Antibody Fv design against the manganese transport regulator from Actinomycetota

Target sequence: MPAGAFERYLEVIYGITAEGREVRVKEIAAALSVSNPSVSEMVDRLVDNGFVTHDKYSHIALTPKGRRVAKGLDRKHETIKSFFINVLDVDEDVADRDACEIEHVISDETLNRLVSYLDSLSP

Starting Fv: VH: EVQLVESGGDLVKPGGSLKLSCAASRFRSPLLQMSWVRQTPDKRLEWVATILLVRPTQYYPDSVKGRFTISRDNAKNTLYLQMSSLRSEDTAMYYCARNDFYYMEYWGQGTSVTVSS VL: DVVMTQTPLSLPVSLGDQASISCRSSQSLDDWRGLSRMHWYLQKPGQSPKVLMYKFGFRASGVSDRFSGSGSGTDFTLKISRVEAEDLGVYFCSQTRKLRHTFGAGTKLELK

A model of the two together, with the target as the first chain:
């Protein structure tokens, strides 16, 4: 699966945790509109890559590595959204939707160079 | 570490003008926003102005639009709030704040403005 | 503008009590990702506000795990599992879902 799929799962897990709820396969499946087997397969890959833990009581939790990735995605979203609104004068809701999609596909290099370019235009 | 220090609060008469300053330890990232938020005597918080650091795009609520102007001087790392046509309801503690994308993460200590006859 | 309504406005407690503060918005605060753009600030006496929780349930750095948040959409709750003296002050909810940021009226947490 592409890196964006890992990220979408980590964001969902991050959000359920913030709601004060236990994270289980079926909650993730409902949030992403995918099957329980698909979620189980991805959770195993996330465990293998050190992003989550999945204990014997079926509780899923972000590791520090997983939490760092989820927080990084949040910063990407806000950066892209802010660029669209503040530089390109895009409508708030359109910018939010577009940032949500782009955050999973844009490279850190591309985004960092865009930010650096905008910084070079500042008075 | 970010430090914000406001100054320029004073007692002024209705219809008067006042310019507030906020010294910041530094302006970072061109996509950051700086804001002024006031706390009225009843302790309510009201956002009053936001400016972008990448370009001078400014936002205001209707309560102050046309009367307040937010500006910045990047060379001095200073944020300003020019207030004119002041009214008694503008009496408040004025805080400057830096938005770190989601929320006002860093707040100054505030500067007091009183509009009274 | 998005109206933020807090209840209660005053919450007298004894140290060690559980405390619960409610915040309701006039419209959904969920962004396209499903994350709510609602935050909690604590203002201790004589101080400026400081962020306590962001996006309803995430604790800011250095905030005790006695604080937890829950909710989504328009209904949010901040809970303190066991009140300590350093928790006293005024709690504000705030939304940044819209560029025109707004705040609740505050909830004063104070000793009985």
């Amino acid at each position: 699966m592409p890196a964006g799929a890992f990220e979408r799962y980590l964001e969902v897990i991050y959000g359920i945790t913030a709601e004060g709820r236990e994270v289980r396969v079926k909650e993730i499946a409902a949030a992403l509109s995918v099957s329980n087997p698909s979620v189980s397969e991805m959770v195993d890959r996330l465990v293998d890559n050190g992003f989550v833990t999945h204990d014997k009581y079926s509780h899923i939790a972000l590791t520090p590595k997983g939490r760092r990735v989820a927080k990084g995605l949040d910063r990407k979203h806000e950066t892209i959204k802010s660029f669209f609104i503040n530089v390109l004068d895009v409508d708030e809701d359109v910018a939010d939707r577009d940032a949500c999609e782009i955050e999973h596909v844009i490279s850190d290099e591309t985004l960092n160079r865009l930010v650096s370019y905008l910084d070079s235009l500042s008075p | 570490e970010v430090q914000l220090v406001e100054s320029g609060g004073d007692l002024v008469k209705p219809g008067g003008s006042l310019k507030l300053s906020c010294a910041a330890s530094r302006f970072r990232s061109p996509l950051l926003q700086m804001s002024w938020v006031r706390q009225t005597p009843d302790k309510r918080l009201e956002w009053v102005a936001t400016i972008l650091l990448v370009r001078p795009t400014q936002y205001y609520p209707d309560s102050v639009k046309g009367r307040f102007t937010i500006s910045r001087d990047n060379a001095k790392n200073t944020l300003y709030l020019q207030m004119s046509s002041l009214r008694s309801e503008d009496t408040a503690m004025y805080y400057c704040a830096r938005n770190d994308f989601y929320y006002m993460e860093y707040w100054g200590q505030g500067t007091s403005v009183t509009v009274s006859s | 503008d998005v109206v933020m309504t807090q209840t209660p406005l005053s919450l007298p407690v004894s140290l060690g009590d559980q405390a619960s503060i409610s915040c309701r918005s006039s419209q959904s605060l969920d962004d396209w990702r499903g994350l709510s753009r609602m935050h909690w600030y604590l203002q201790k006496p004589g101080q400026s506000p400081k962020v306590l929780m962001y996006k309803f349930g995430f604790r800011a750095s250095g905030v005790s795990d006695r604080f937890s948040g829950s909710g989504s959409g328009t209904d949010f709750t901040l809970k303190i599992s066991r009140v300590e003296a350093e928790d006293l002050g005024v709690y504000f909810c705030s939304q940044t879902r819209k560029l025109r940021h707004t705040f609740g009226a505050g909830t004063k947490l104070e000793l009985k």

The site was largely helical and rich in acidic residues. In the starting model, the light chain faced Y14, A18 and E19, along with a charged surface including D74, E78, D93 and D96. The heavy chain reached from D74 across N86 and V87 to L118 and D119. Binder residues carry the prefix H: or L: and are numbered sequentially along each chain, while target residues have no prefix. All structures, and every gain, loss or tie in binding, were computed rather than measured. Each mutant was compared with the baseline, the best design up to that point.

L:Y54S was predicted to be unfavorable for binding. This framework tyrosine beside CDR-L2 had only grazed K71, yet the serine mutant could not be placed reliably on the target. So small a contact hardly explains the loss, and the ring may instead have supported the neighboring loop. The starting design remained the baseline.

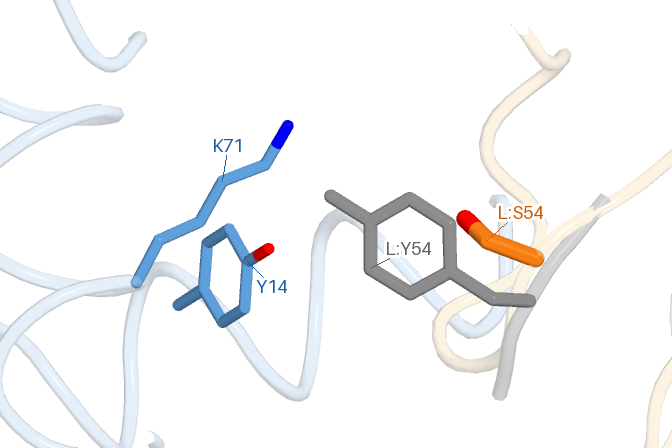
L:Y54S near target Y14 and K71, with the old side chain in gray, the new one in orange and target residues in blue. Dashes in these pictures mark polar contacts in a single prediction; the text goes by what most predictions agree on, which may be fewer bonds.

Predicted binding after L:F58E was stronger. The CDR-L2 phenylalanine had rested against Y14 and A18, whereas glutamate hydrogen-bonded to Y14 and formed a salt bridge with K71. L:R33 and L:R37 also gained contacts with D74. A carboxylate probably suited this spot because it could engage both the tyrosine and the lysine's positive charge. This mutant became the baseline.

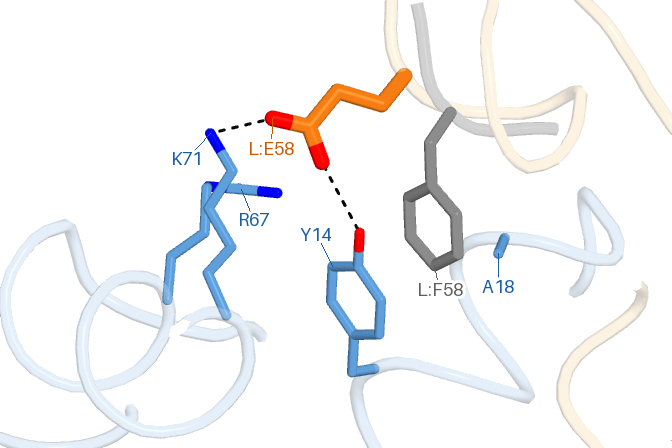
L:F58E with target Y14, A18, R67 and K71.

The computed takeaway for L:R33N was that binding deteriorated sharply. The CDR-L1 arginine had formed salt bridges with E11, D74 and E78, hydrogen-bonded to H77 and lain against C100. With asparagine, no trustworthy complex emerged. A short, neutral side chain presumably could neither span this acidic cluster nor offset its charge, and the arginine was kept.

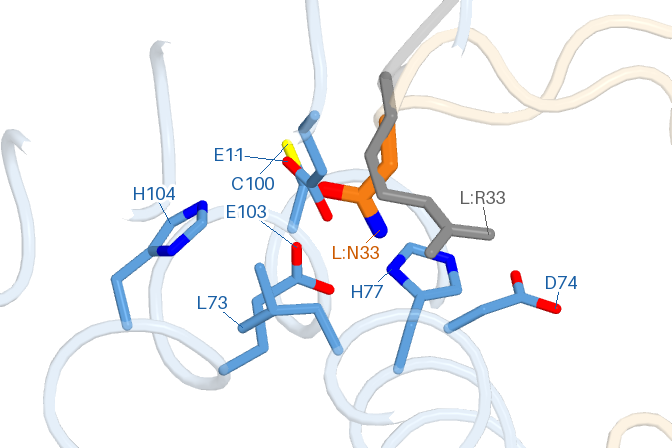
L:R33N laid onto the baseline pose, with target residues including E11, D74, H77 and C100.

The sequence containing L:R97S was predicted to bind much more loosely. This CDR-L3 arginine had paired with D93, although it also sat near the like charge of K81. Serine left the binding mode uncertain, which suggested that the salt bridge was worth more than any relief from repulsion. The mutation was dropped.

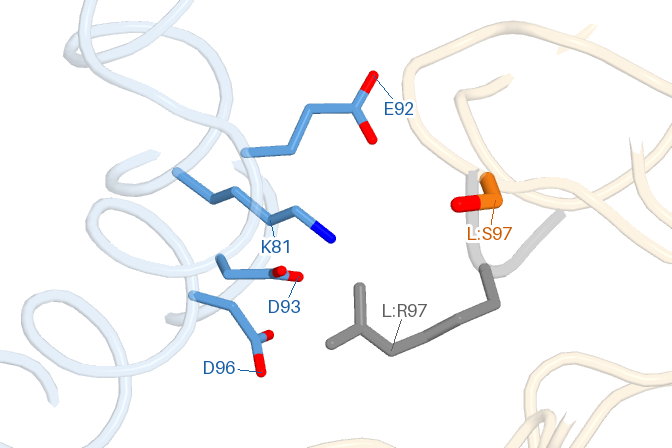
L:R97S laid onto the baseline pose, with target K81, E92, D93 and D96.

The H:L31Q mutant looked like neither a better nor a worse binder than the baseline in the model. Leucine in CDR-H1 had touched T79, while glutamine gave a backbone-mediated hydrogen bond with S122. Elsewhere, H:R72 reached P123 and L:E58 paired with R67, but H:L52 lost contact with N86. These exchanges apparently balanced out, and leucine stayed.

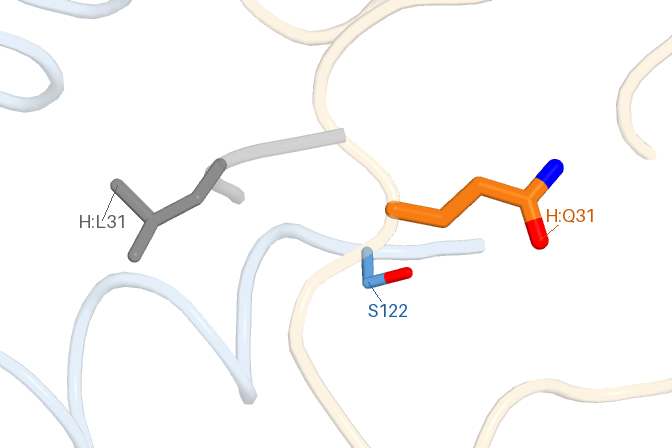
L31Q in the heavy chain near target S122, with the baseline binder laid onto the new pose.

H:Y102T was predicted to be neutral for binding. The CDR-H3 tyrosine had leaned on E78, and the smaller threonine made no lasting contact, while H:R55 gained a salt bridge with D89. Either the ring contributed little or the new ion pair compensated for it. The baseline was unchanged.

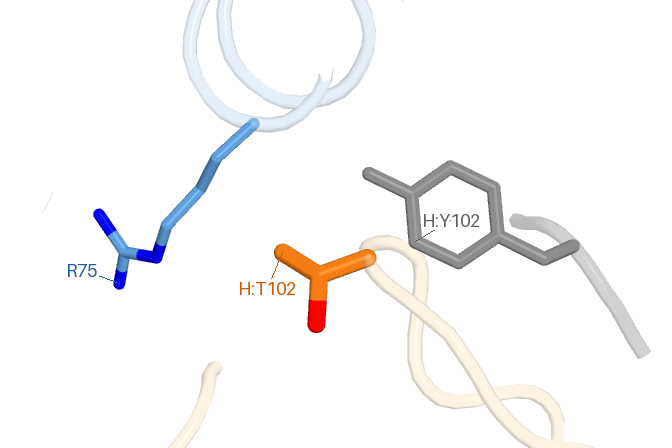
H:Y102T near target R75, with the baseline binder laid onto the new pose.

Modelled binding after H:L52D was far weaker. The CDR-H2 leucine had sat against N86, and the aspartate mutant had no dependable pose. Since H:L31Q had lost that same contact without harm, the likelier cost was putting a charge into a partly enclosed position, or disturbing the loop. Leucine was retained.

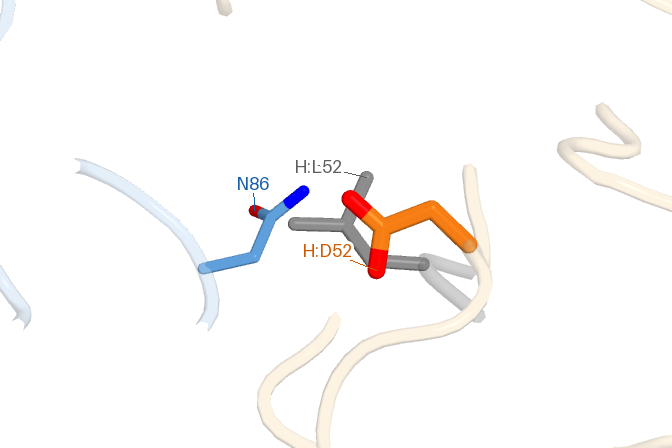
H:L52D laid onto the baseline pose beside target N86.

For L:L35E, the predicted result was a steep deterioration in binding. Leucine in CDR-L1 had made nonpolar contact with Y14, and with glutamate the Fv no longer docked convincingly. The added negative charge would have lain near E11 and D74, so repulsion was a plausible cause. The mutation was not carried forward.

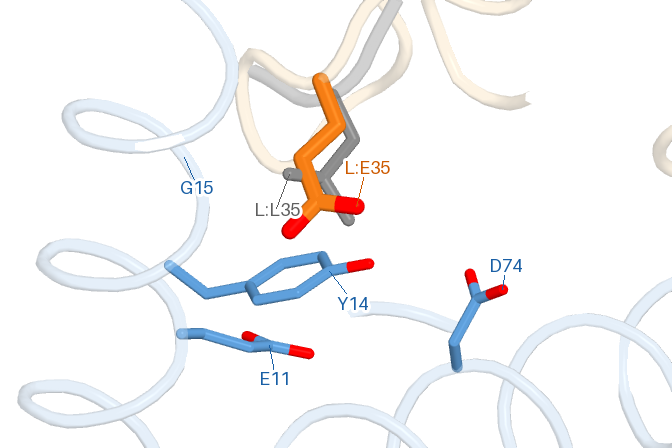
L:L35E laid onto the baseline pose, with target E11, Y14, G15 and D74.

The sequence containing H:S29F was expected to bind more loosely. Neither serine nor phenylalanine at this CDR-H1 position held a steady contact with the target. The differences appeared in the light chain, where L:R33 lost packing on D74, L:R37 lost its salt bridge to D74 and approached K81, and L:L35 gave way to L:F56 on Y14. The bulky ring may have shifted the whole Fv, though the contacts did not show how. Serine stayed.

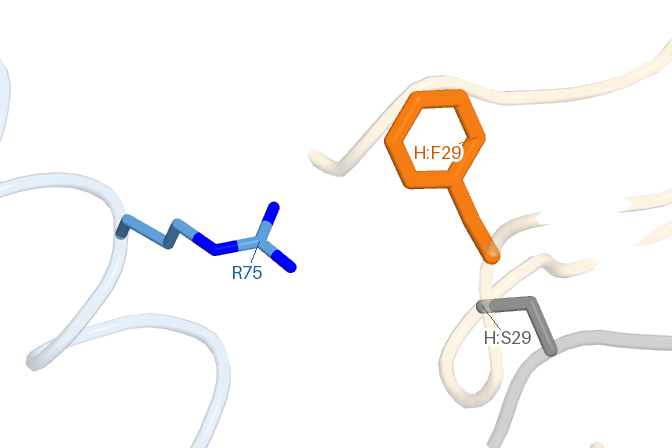
H:S29F with target R75.

In the prediction, the H:F101Q mutant looked about as good a binder as the baseline. The CDR-H3 phenylalanine had packed against E78, which glutamine only brushed. Meanwhile, L:F56 moved from A18 and E19 to Y14 and D74, and L:L35 left Y14. The aromatic ring at H:101 seemed dispensable, but the swap brought no gain and was not kept.

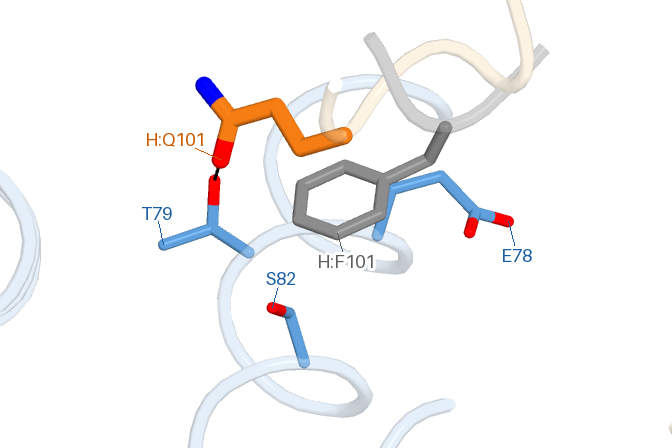
H:F101Q with target E78, T79 and S82.

L:E58L was predicted to be strongly unfavorable for binding. Leucine could supply neither the hydrogen bond to Y14 nor the salt bridge with K71, and the complex could not be modelled with confidence. Both hydrophobic residues tried here thus fell short of glutamate, supporting a preference for its polar contacts. The original phenylalanine had at least held a pose, perhaps through its broader ring. Glutamate remained.

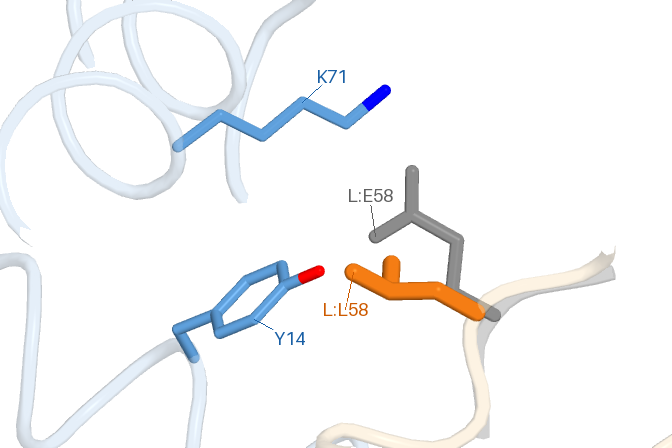
L:E58L with target Y14 and K71.

Computed binding after H:D100N was essentially the same. This CDR-H3 aspartate had paired with R75 in the starting model, but it had no stable contact in the baseline, and neither did asparagine. H:L31 picked up S82 and L:E58 picked up R67, without net benefit. The charge appeared to matter little, and the baseline stood.

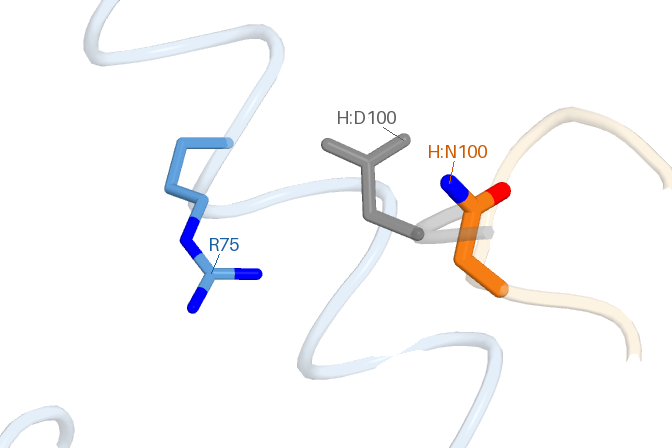
H:D100N with target R75.

The modelled takeaway for H:P30Y was that binding held steady. Proline in CDR-H1 had rested on L118 and D119, and tyrosine rested on V115 and D119 instead, while L:E58 again reached R67. This edge of the site seemed to accept either ring, trading one nonpolar partner for another. Proline was kept.

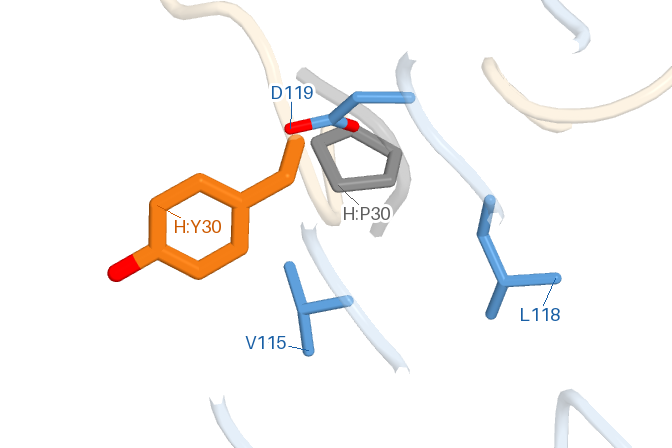
H:P30Y with target V115, L118 and D119.

The sequence containing L:W32D was predicted to bind less tightly. The CDR-L1 tryptophan had covered D96, R97 and C100 of the target and hydrogen-bonded to the backbone of D93. Aspartate kept the main-chain bond to D96, still touched R97 and C100, and bonded to the backbone of R97 instead of D93. However, it set a negative charge beside D96. That repulsion and the smaller packing surface probably explained the loss, and tryptophan stayed.

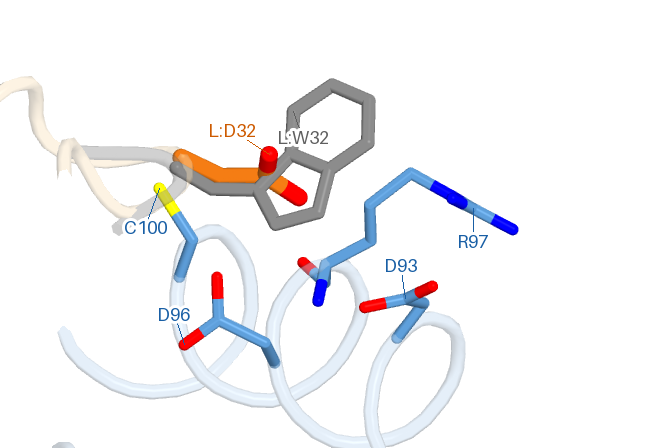
L:W32D with target D93, D96, R97 and C100.

The L:F56P mutant looked like a far better binder than the baseline in the model. The CDR-L2 phenylalanine had lain against A18 and E19, whereas proline only skimmed A18. L:L35 moved from Y14 to G15, H:L31 gained S82 and H:R55 paired with D89, while L:R33 gave up its salt bridge to E11 and its packing on D74. Proline's own contact could not account for the gain. Removing the bulky ring or stiffening the loop may have let the Fv seat more closely. This mutant, which also carried L:F58E, became the baseline.

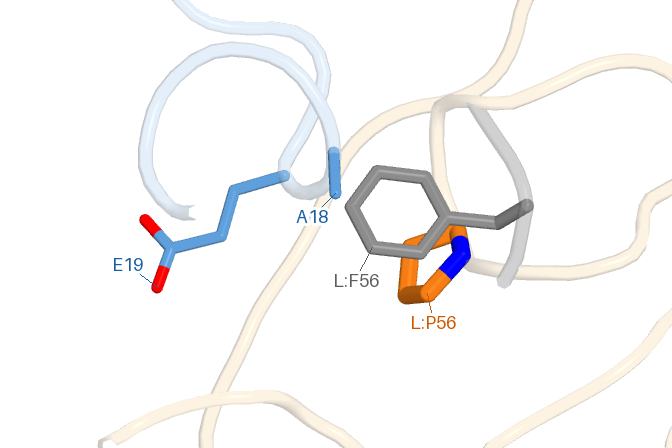
L:F56P with target A18 and E19.

L:K98R was computed to be neutral for binding. The CDR-L3 lysine had touched E92 and paired with D93, and arginine formed salt bridges with both. However, L:R97 came close to K81 and H:L31 lost its packing on S82. Either positive side chain appeared to serve this acidic pair, and lysine was retained.

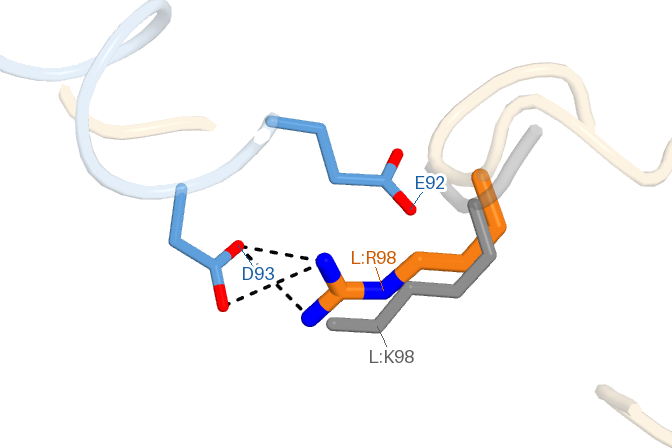
L:K98R with target E92 and D93.

Predicted binding after L:S36T was about the same. The CDR-L1 serine had no persistent contact, and threonine just reached E19. L:R33 regained E11 and its packing on D74, H:P30 shifted from L118 to V115, and H:L31 lost S82. The extra methyl group seemed to add little at this peripheral position, and it was not adopted.

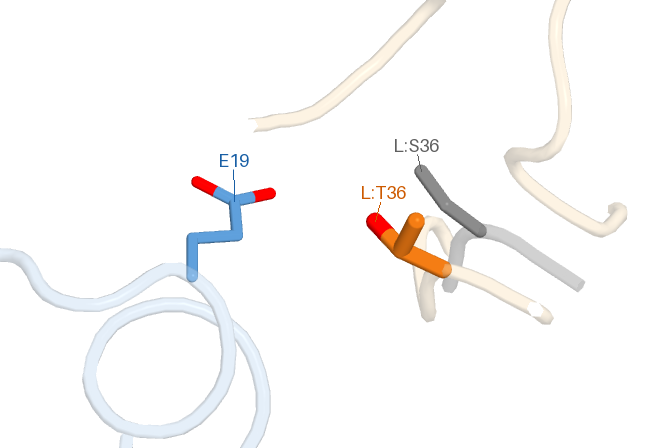
L:S36T with target E19.

The best design overall was L:F58E + L:F56P, which was predicted to bind far better than the starting Fv.

Final Fv: VH: EVQLVESGGDLVKPGGSLKLSCAASRFRSPLLQMSWVRQTPDKRLEWVATILLVRPTQYYPDSVKGRFTISRDNAKNTLYLQMSSLRSEDTAMYYCARNDFYYMEYWGQGTSVTVSS VL: DVVMTQTPLSLPVSLGDQASISCRSSQSLDDWRGLSRMHWYLQKPGQSPKVLMYKPGERASGVSDRFSGSGSGTDFTLKISRVEAEDLGVYFCSQTRKLRHTFGAGTKLELK

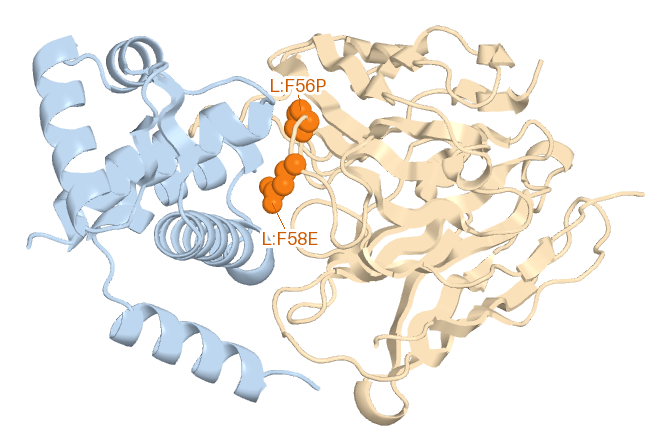
The final complex, with the target in pale blue, the binder in pale orange and the side chains that differ from the start as orange spheres.

The final interface was modelled with only moderate confidence. In it, CDR-L2 and the nearby framework lay along the stretch from Y14 to G20. L:K55 hydrogen-bonded to Y14 and paired with D74, while L:G57 and L:G71 made backbone-to-backbone hydrogen bonds with A18 and E19, respectively.

For this target, the predictions favored a light chain that met the acidic surface with long, positive side chains: arginine at L:33 for D74 and E78, arginine at L:97 for D93, and lysine or arginine at L:98. They favored glutamate at L:58, where Y14 and K71 offered polar partners, and compact proline at L:56 beside A18. Tryptophan at L:32, leucine at L:35 and H:52, and tyrosine at L:54 were each preferred to the one alternative tried. H:30, H:31, H:100 to H:102 and L:36 tolerated the substitutions tested but gained nothing from them. The predictions argued against acids at L:32, L:35 and H:52, short neutral residues in place of L:R33 or L:R97, hydrophobic residues at L:58, and a bulky ring at H:29.